Student: The target is a STAS/SEC14 domain-containing protein from Polyangium, or possibly one domain of it: MLQDQEIQYDFGRSWMRFEPPGTCFVTYVGDLDARVVAGMNAVLEATARSQRHIDLLVDLSRTGQVSELVRRHAVGGMLVLNPRATAVFGADFHLRVVVSMITKAIRLLHVDLRGQIKFFEGEAEARAWLAEVERRDSMQRSA

The starting nanobody, numbered sequentially along its chain, is: QVQLQESGGGLVQAGGSLRLSCAASGNTDIFYAMGWYRQAPGKEREFVAAIFSNGRTKYADSVKGRFTISRDNAKNTVYLQMNSLKPEDTAVYYCASLPYLYWGQGTQVTVSS

The two are predicted to dock like this:
């Protein structure tokens, strides 16, 4: 049975909110702790089991340092979750490099992600892109 | 921190079967995925199969339908059942864990015609 209620999970200042029908809005605040990221990965995976697919909306506007261990957890989590689309907003230059390193690491493992990861300046643009992804996917399902 | 030990390789006739095992020990708190790669003489290491913590599996096109990956979570062990083996499957098979990217030492699989 698909989850149809909005639910938020807090991890200190960071949080994840499931927004039906398939968007997980994730906010990483401050320097990231590997246990927090691993915990968020577990909640994301559990949420995905009740959905046809998951889109990620990721807010990095308040994100601090991202250690190597955190990057490794991000790689693992992305591979398990395998989202339809990932929209990242608010990333400054160094965080865009970090996300690019994660994307490159996934490609080197030859286990490709289903969908794209794209960067946006703000939430509105990121959400607009995710809506377009859903529109295209819905048209394909109807064909 | 994590040690991976492959076993089950050997010499087999074309059309035969082998079952590889990969046992993980040490600090195994989180494995997002475990999988198999292989490297034939003079070739690059290539992906064979993976099993993810959520039970999803993925296979290289060249082995799909012939190989099956499975996992015993209680033993932290991953298995690769290899059926309908071909000479081109001859390689050293390596187990890998993700995200930490630990590698085992490899087990030789040789498929003769």
């Amino acid at each position: 049975m698909l989850q149809d209620q909005e639910i938020q999970y807090d991890f200190g200042r960071s949080w994840m909110r499931f927004e039906p029908p398939g968007t997980c809005f994730v906010t990483y605040v401050g320097d990231l702790d590997a246990r927090v990221v691993a915990g968020m990965n577990a909640v994301l995976e559990a949420t995905a089991r009740s959905q046809r697919h998951i889109d990620l909306l990721v807010d990095l506007s308040r994100t601090g340092q991202v250690s190597e261990l955190v990057r490794r957890h991000a790689v693992g989590g992305m591979l398990v979750l395998n989202p339809r689309a990932t929209a990242v907003f608010g990333a400054d230059f160094h965080l865009r490099v970090v996300v690019s390193m994660i994307t490159k690491a996934i490609r080197l493992l030859h286990v490709d992600l289903r969908g794209q990861i794209k960067f946006f300046e703000g939430e509105a643009e990121a959400r607009a892109w995710l809506a377009e992804v859903e529109r295209r996917d819905s048209m394909q399902r109807s064909a | 921190q994590v040690q991976l030990q492959e076993s089950g390789g050997g010499l087999v006739q074309a059309g035969g079967s082998l079952r590889l095992s990969c046992a993980a020990s040490g600090n195994t708190d989180i494995f997002y995925a475990m999988g198999w790669y292989r490297q034939a003489p003079g070739k690059e290491r290539e992906f064979v199969a993976a099993i993810f913590s959520n039970g999803r599996t993925k296979y290289a096109d060249s082995v799909k339908g012939r190989f099956t990956i499975s996992r015993d979570n209680a033993k932290n062990t991953v298995y690769l059942q290899m059926n309908s083996l071909k000479p081109e499957d001859t390689a050293v098979y390596y187990c890998a864990s993700l995200p930490y990217l630990y590698w085992g030492q490899g087990t030789q699989v040789t498929v003769s015609s």

Tutor: All structures here are computed rather than measured, as is every verdict on whether a mutation strengthens, weakens or maintains binding.

Student: What does glutamate in place of the binder's Tyr100, in CDR3, do?

Tutor: Predicted binding is essentially unchanged, so the parent sequence stays. Tyrosine lies against the target's Arg72 and hydrogen-bonds to it and to His73. Glutamate trades those bonds for a salt bridge with Arg72, while the binder's Pro99 loses its packing there. Gain and loss may cancel.

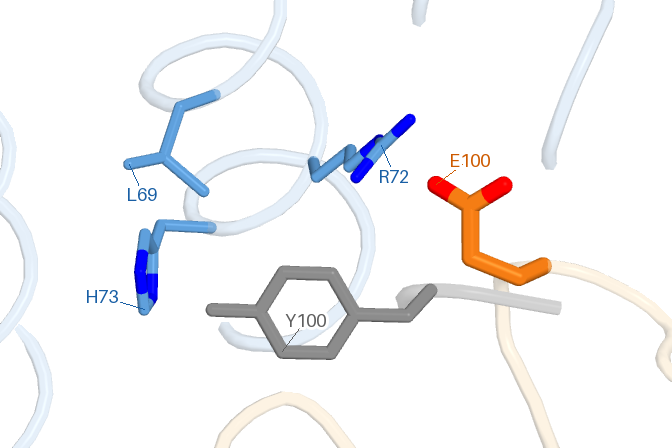
Glutamate in place of Tyr100 near Arg72 and His73, with the old side chain gray, the new one orange and target residues blue. Each close-up shows one of several predicted models, with close polar atoms joined by dashes; the discussion ignores those that don't recur across predictions.

Student: What about asparagine in place of Lys58, in CDR2, with valine in place of Leu98, in CDR3?

Tutor: The pair is predicted to bind worse and is dropped. In the parent, Lys58 rests on the target's Val111 and Leu98 on its Leu109. Shorter side chains may fall short of these hydrophobic partners, but the variant has no reliable pose, and neither mutation can be singled out.

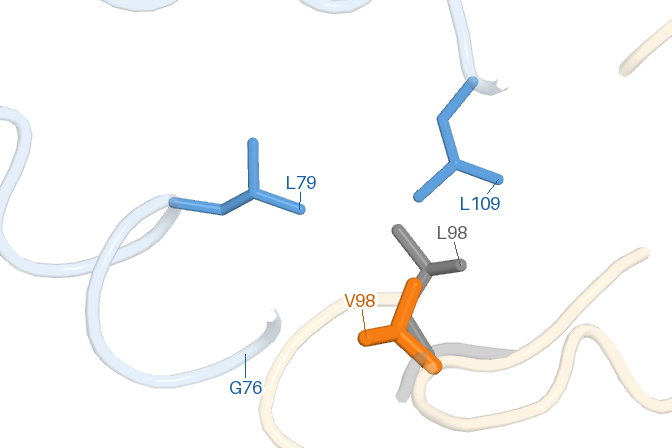
Valine in place of Leu98, laid onto the parent's pose, with the target's Gly76, Leu79 and Leu109.

Student: And alanine in place of Pro99, together with glutamate in place of Tyr100?

Tutor: This ranks far higher and becomes the parent sequence. Proline packs against the target's Arg72 and Gly76, whereas alanine only grazes them, along with Val75 and Leu79. Glutamate just brushes Arg72. The binder's Tyr37 gains packing on the target's Leu109, and its Asn54 loses a backbone hydrogen bond to Val80.

Glutamate alone makes little difference, which points to alanine or the combination. The contacts hardly explain so large a gain, but removing proline's rigid ring may let CDR3 settle against the helix.

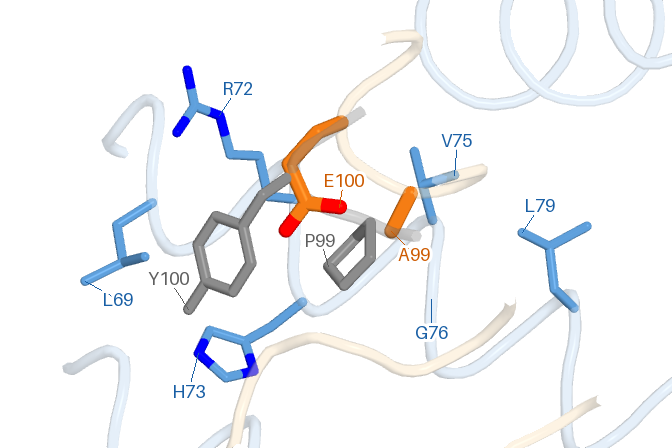
Alanine in place of Pro99 and glutamate in place of Tyr100, near the target's Arg72, His73, Val75, Gly76 and Leu79.

Student: How does tyrosine in place of Arg56, in CDR2, fare?

Tutor: It is much less likely to bind, by the model, and is discarded. Arginine hydrogen-bonds to the target's backbone at Leu79 and Val80. No dependable pose emerges with tyrosine, whose single hydroxyl on a stiff ring probably cannot reproduce those bonds.

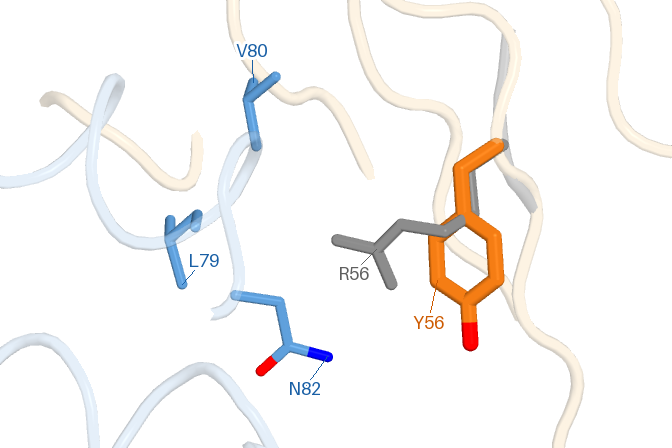
Tyrosine in place of Arg56, with the target's Leu79, Val80 and Asn82.

Student: And leucine in place of Arg56?

Tutor: Predicted binding is greatly reduced, again without a trustworthy pose, so arginine stays. Leucine's side chain cannot hydrogen-bond at all. Both replacements suggest that this spot favors a long, flexible donor that can reach backbone carbonyls.

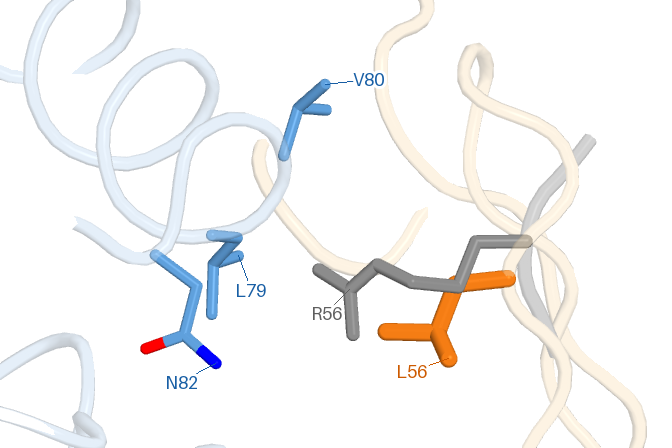
Leucine in place of Arg56, with the target's Leu79, Val80 and Asn82.

Student: What happens with phenylalanine in place of Leu98?

Tutor: It is predicted to destabilize the complex severely and is not kept. Leucine packs on the target's Leu109, and phenylalanine touches Leu79 as well. The added contact doesn't explain the drop; perhaps the flat ring fits poorly between them.

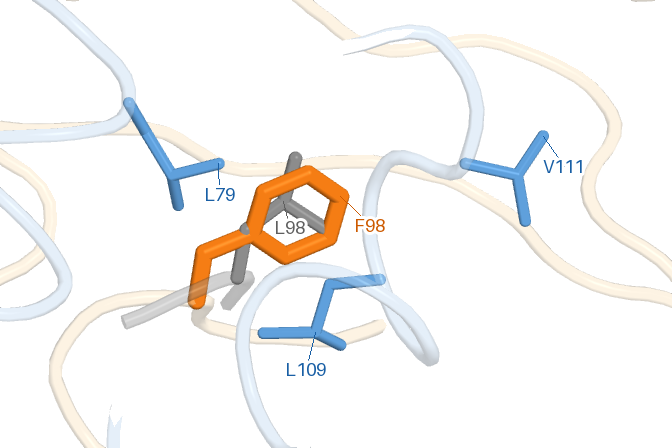
Phenylalanine in place of Leu98, with the target's Leu79, Leu109 and Val111.

Student: In CDR1, what about asparagine in place of Ile30 and glutamine in place of Tyr32?

Tutor: That ranks lower, and the parent stands. Isoleucine packs on the target's His73, which asparagine only skims. Tyrosine hydrogen-bonds to the target's Asn41 and His73 and covers His73, Gly76, Gly77 and Val80; glutamine retains only the packing on Gly76 and Val80. Small gains elsewhere apparently don't compensate, though either mutation could be responsible.

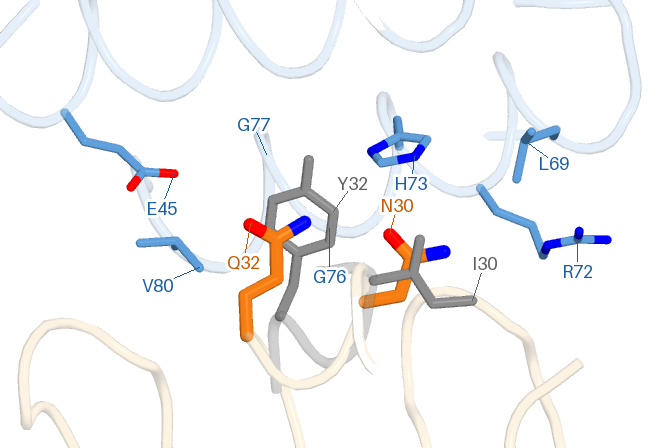
Asparagine in place of Ile30 and glutamine in place of Tyr32, near the target's His73, Gly76, Gly77 and Val80.

Student: What does phenylalanine in place of Leu101, in CDR3, bring?

Tutor: It is predicted to stabilize the complex and joins the parent sequence. Leucine packs only on the target's Leu109, while the ring also reaches Val75, Ala105 and Ile106. It seems to fill a hydrophobic patch that leucine leaves partly open. The binder's Glu100 also packs on Arg72 again.

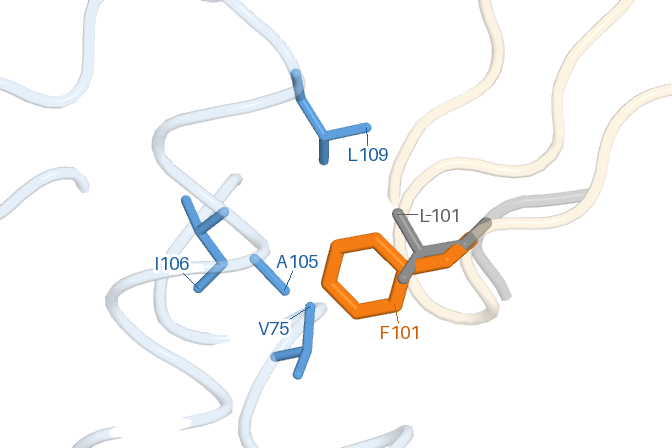
Phenylalanine in place of Leu101, with the target's Val75, Ala105, Ile106 and Leu109.

Student: And leucine in place of Tyr32?

Tutor: That is predicted to bind far worse, so tyrosine remains. Leucine loses the hydrogen bonds to the target's Asn41 and His73 and packs only on Gly76. Glycines leave a helix surface exposed, which probably suits a flat ring whose hydroxyl can reach polar neighbors.

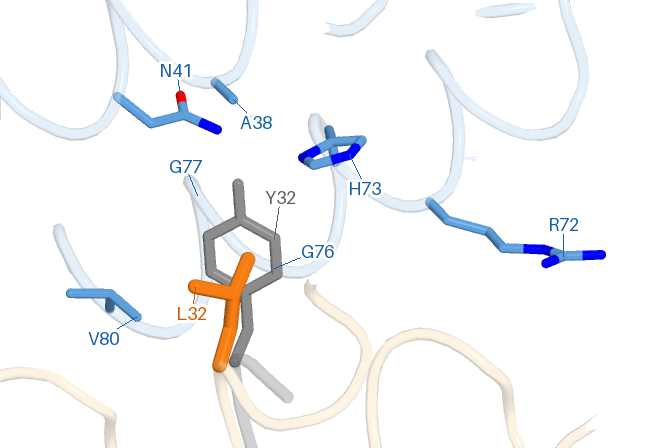
Leucine in place of Tyr32, with the target's Asn41, His73, Gly76, Gly77 and Val80.

Student: How about isoleucine in place of Thr28, in CDR1?

Tutor: Predicted binding is improved, and this becomes the parent. Threonine has no lasting contact with the target, but isoleucine packs against its Arg72. Although arginine's tip is charged, its hydrocarbon stem can suit a nonpolar partner.

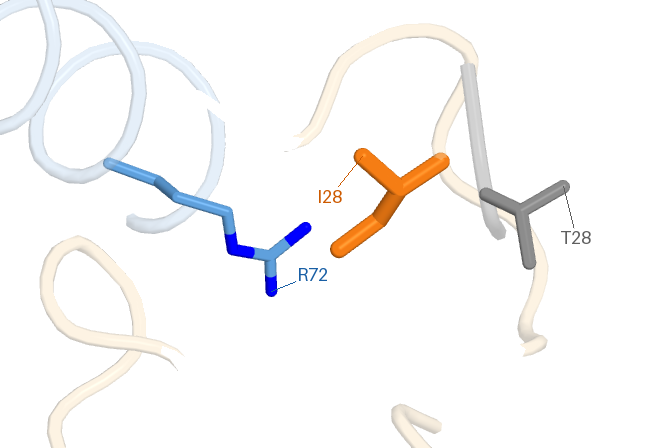
Isoleucine in place of Thr28, with the target's Arg72.

Student: What follows from aspartate in place of Ile28, plus aspartate in place of Ser53 in CDR2?

Tutor: The variant ranks much lower and is set aside. In the parent, Ile28 packs on the target's Arg72 and Ser53 grazes its Val80. With no reliable new pose, I can only infer that losing isoleucine's packing, putting a charge beside hydrophobic Val80, or both, is costly.

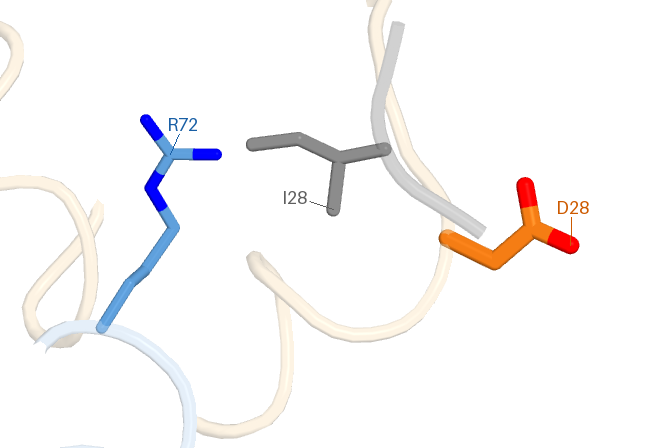
Aspartate in place of Ile28, laid onto the parent's pose, with the target's Arg72.

Student: And valine in place of Phe52, in CDR2, with tryptophan in place of Leu98?

Tutor: The model finds this far less likely to bind, so neither is adopted. Phe52 normally covers the target's Leu79 and Val80, and Leu98 meets Leu109. The new pose is uncertain. Valine may leave a gap, and tryptophan may fit poorly, as phenylalanine seems to at 98, but their effects can't be separated.

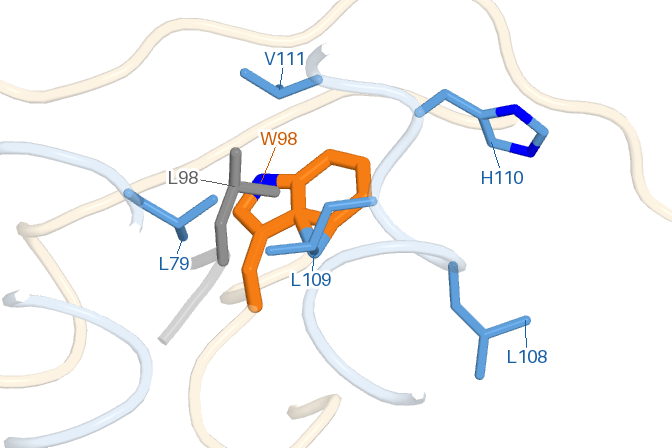
Tryptophan in place of Leu98, with the target's Leu79, Leu109 and Val111.

Student: What about proline in place of Ile30?

Tutor: It ranks about level, and the parent is retained. Isoleucine by now only brushes the target's His73, and proline makes no steady contact. The binder's Ile28 also slips off Arg72, with little apparent cost. Position 30 seems to contribute little here.

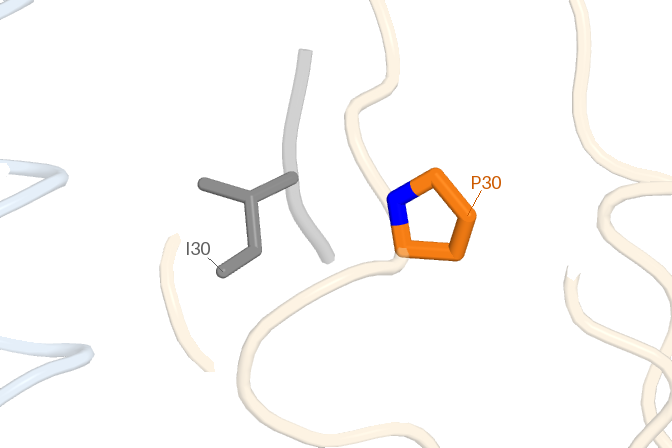
Proline in place of Ile30, with the old binder laid onto the new pose and no target residue close enough to draw.

Student: And serine in place of Ala99?

Tutor: Predicted binding is reduced, so alanine stays. Both lightly touch the target's Arg72, Val75, Gly76 and Leu79, but serine brings a hydroxyl to a largely nonpolar spot. Elsewhere, the binder's Ile28 leaves Arg72, and its Asn54 loses a hydrogen bond to the target's Glu45.

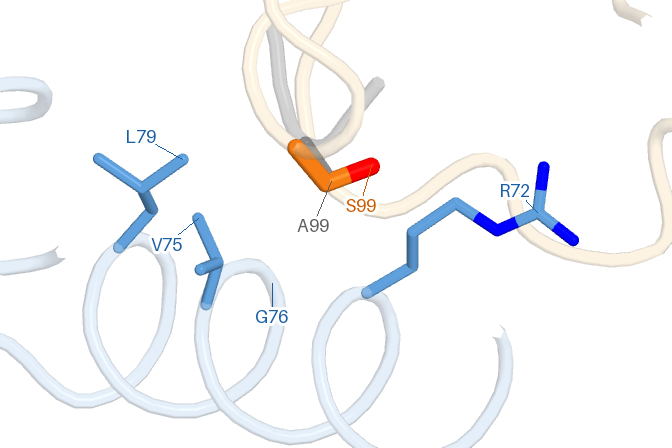
Serine in place of Ala99, with the target's Arg72, Val75, Gly76 and Leu79.

Student: What does glycine in place of Ala99 do?

Tutor: It is predicted to destabilize the complex greatly and is dropped. Glycine grazes the same target residues as serine, with the same losses elsewhere. The binder's Phe52 also leaves Val80, although its Tyr32 gains Gly77. Alanine's methyl may fill a small space and steady the loop without proline's constraint.

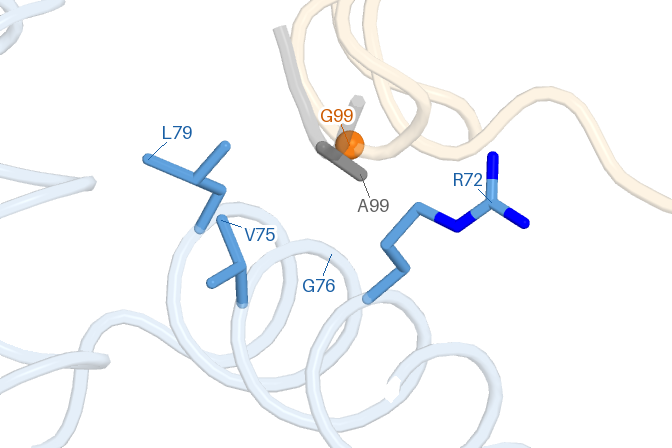
Glycine in place of Ala99, with the target's Arg72, Val75, Gly76 and Leu79.

Student: And leucine in place of Lys58?

Tutor: This step ranks lower, so lysine stays. Lysine lightly touches the target's Val111 and Asp112, and leucine packs against both. Closer packing doesn't account for the outcome; a positive charge may simply suit acidic Asp112 better.

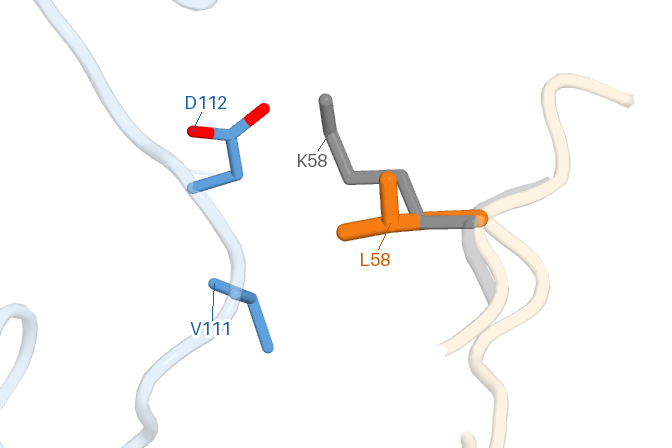
Leucine in place of Lys58, with the target's Val111 and Asp112.

Student: Which design is best overall?

Tutor: The one carrying Ile28, Ala99, Glu100 and Phe101. It has a confidently modelled interface and is predicted to bind far better than the start: QVQLQESGGGLVQAGGSLRLSCAASGNIDIFYAMGWYRQAPGKEREFVAAIFSNGRTKYADSVKGRFTISRDNAKNTVYLQMNSLKPEDTAVYYCASLAEFYWGQGTQVTVSS

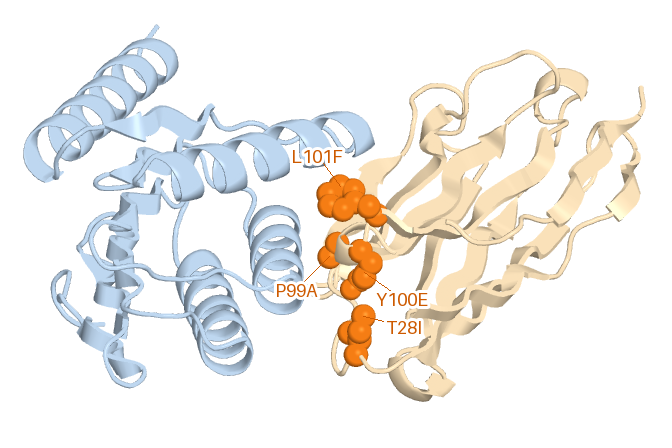
The final complex, with the target pale blue, the binder pale orange and side chains that differ from the start as orange spheres.

Student: So what does this target want from a binder?

Tutor: The predictions favor hydrophobic cover for the target's Leu109 and its neighbors, with phenylalanine at binder position 101 and leucine at 98, supported by framework Tyr37 and Trp103. Along the helix from Arg72 to Val80, they favor small, nonpolar alanine at 99 and tyrosine at 32, whose ring packs while its hydroxyl bonds. Phe52 covers the target's Leu79 and Val80, and Asn54 bonds to its Glu45.

The target's Arg72 takes packing from Ile28 and a salt bridge from Glu100, though glutamate alone brings no predicted gain. Arg56 and Lys58 look worth keeping, even though arginine's backbone bonds, seen in an earlier parent, are not evident in the final model.

The predictions argue against aromatic rings at 98, proline, serine or glycine at 99, tyrosine or leucine at 56, and leucine at 32 or 58. Extra contact seems to help only where shape and chemistry also fit.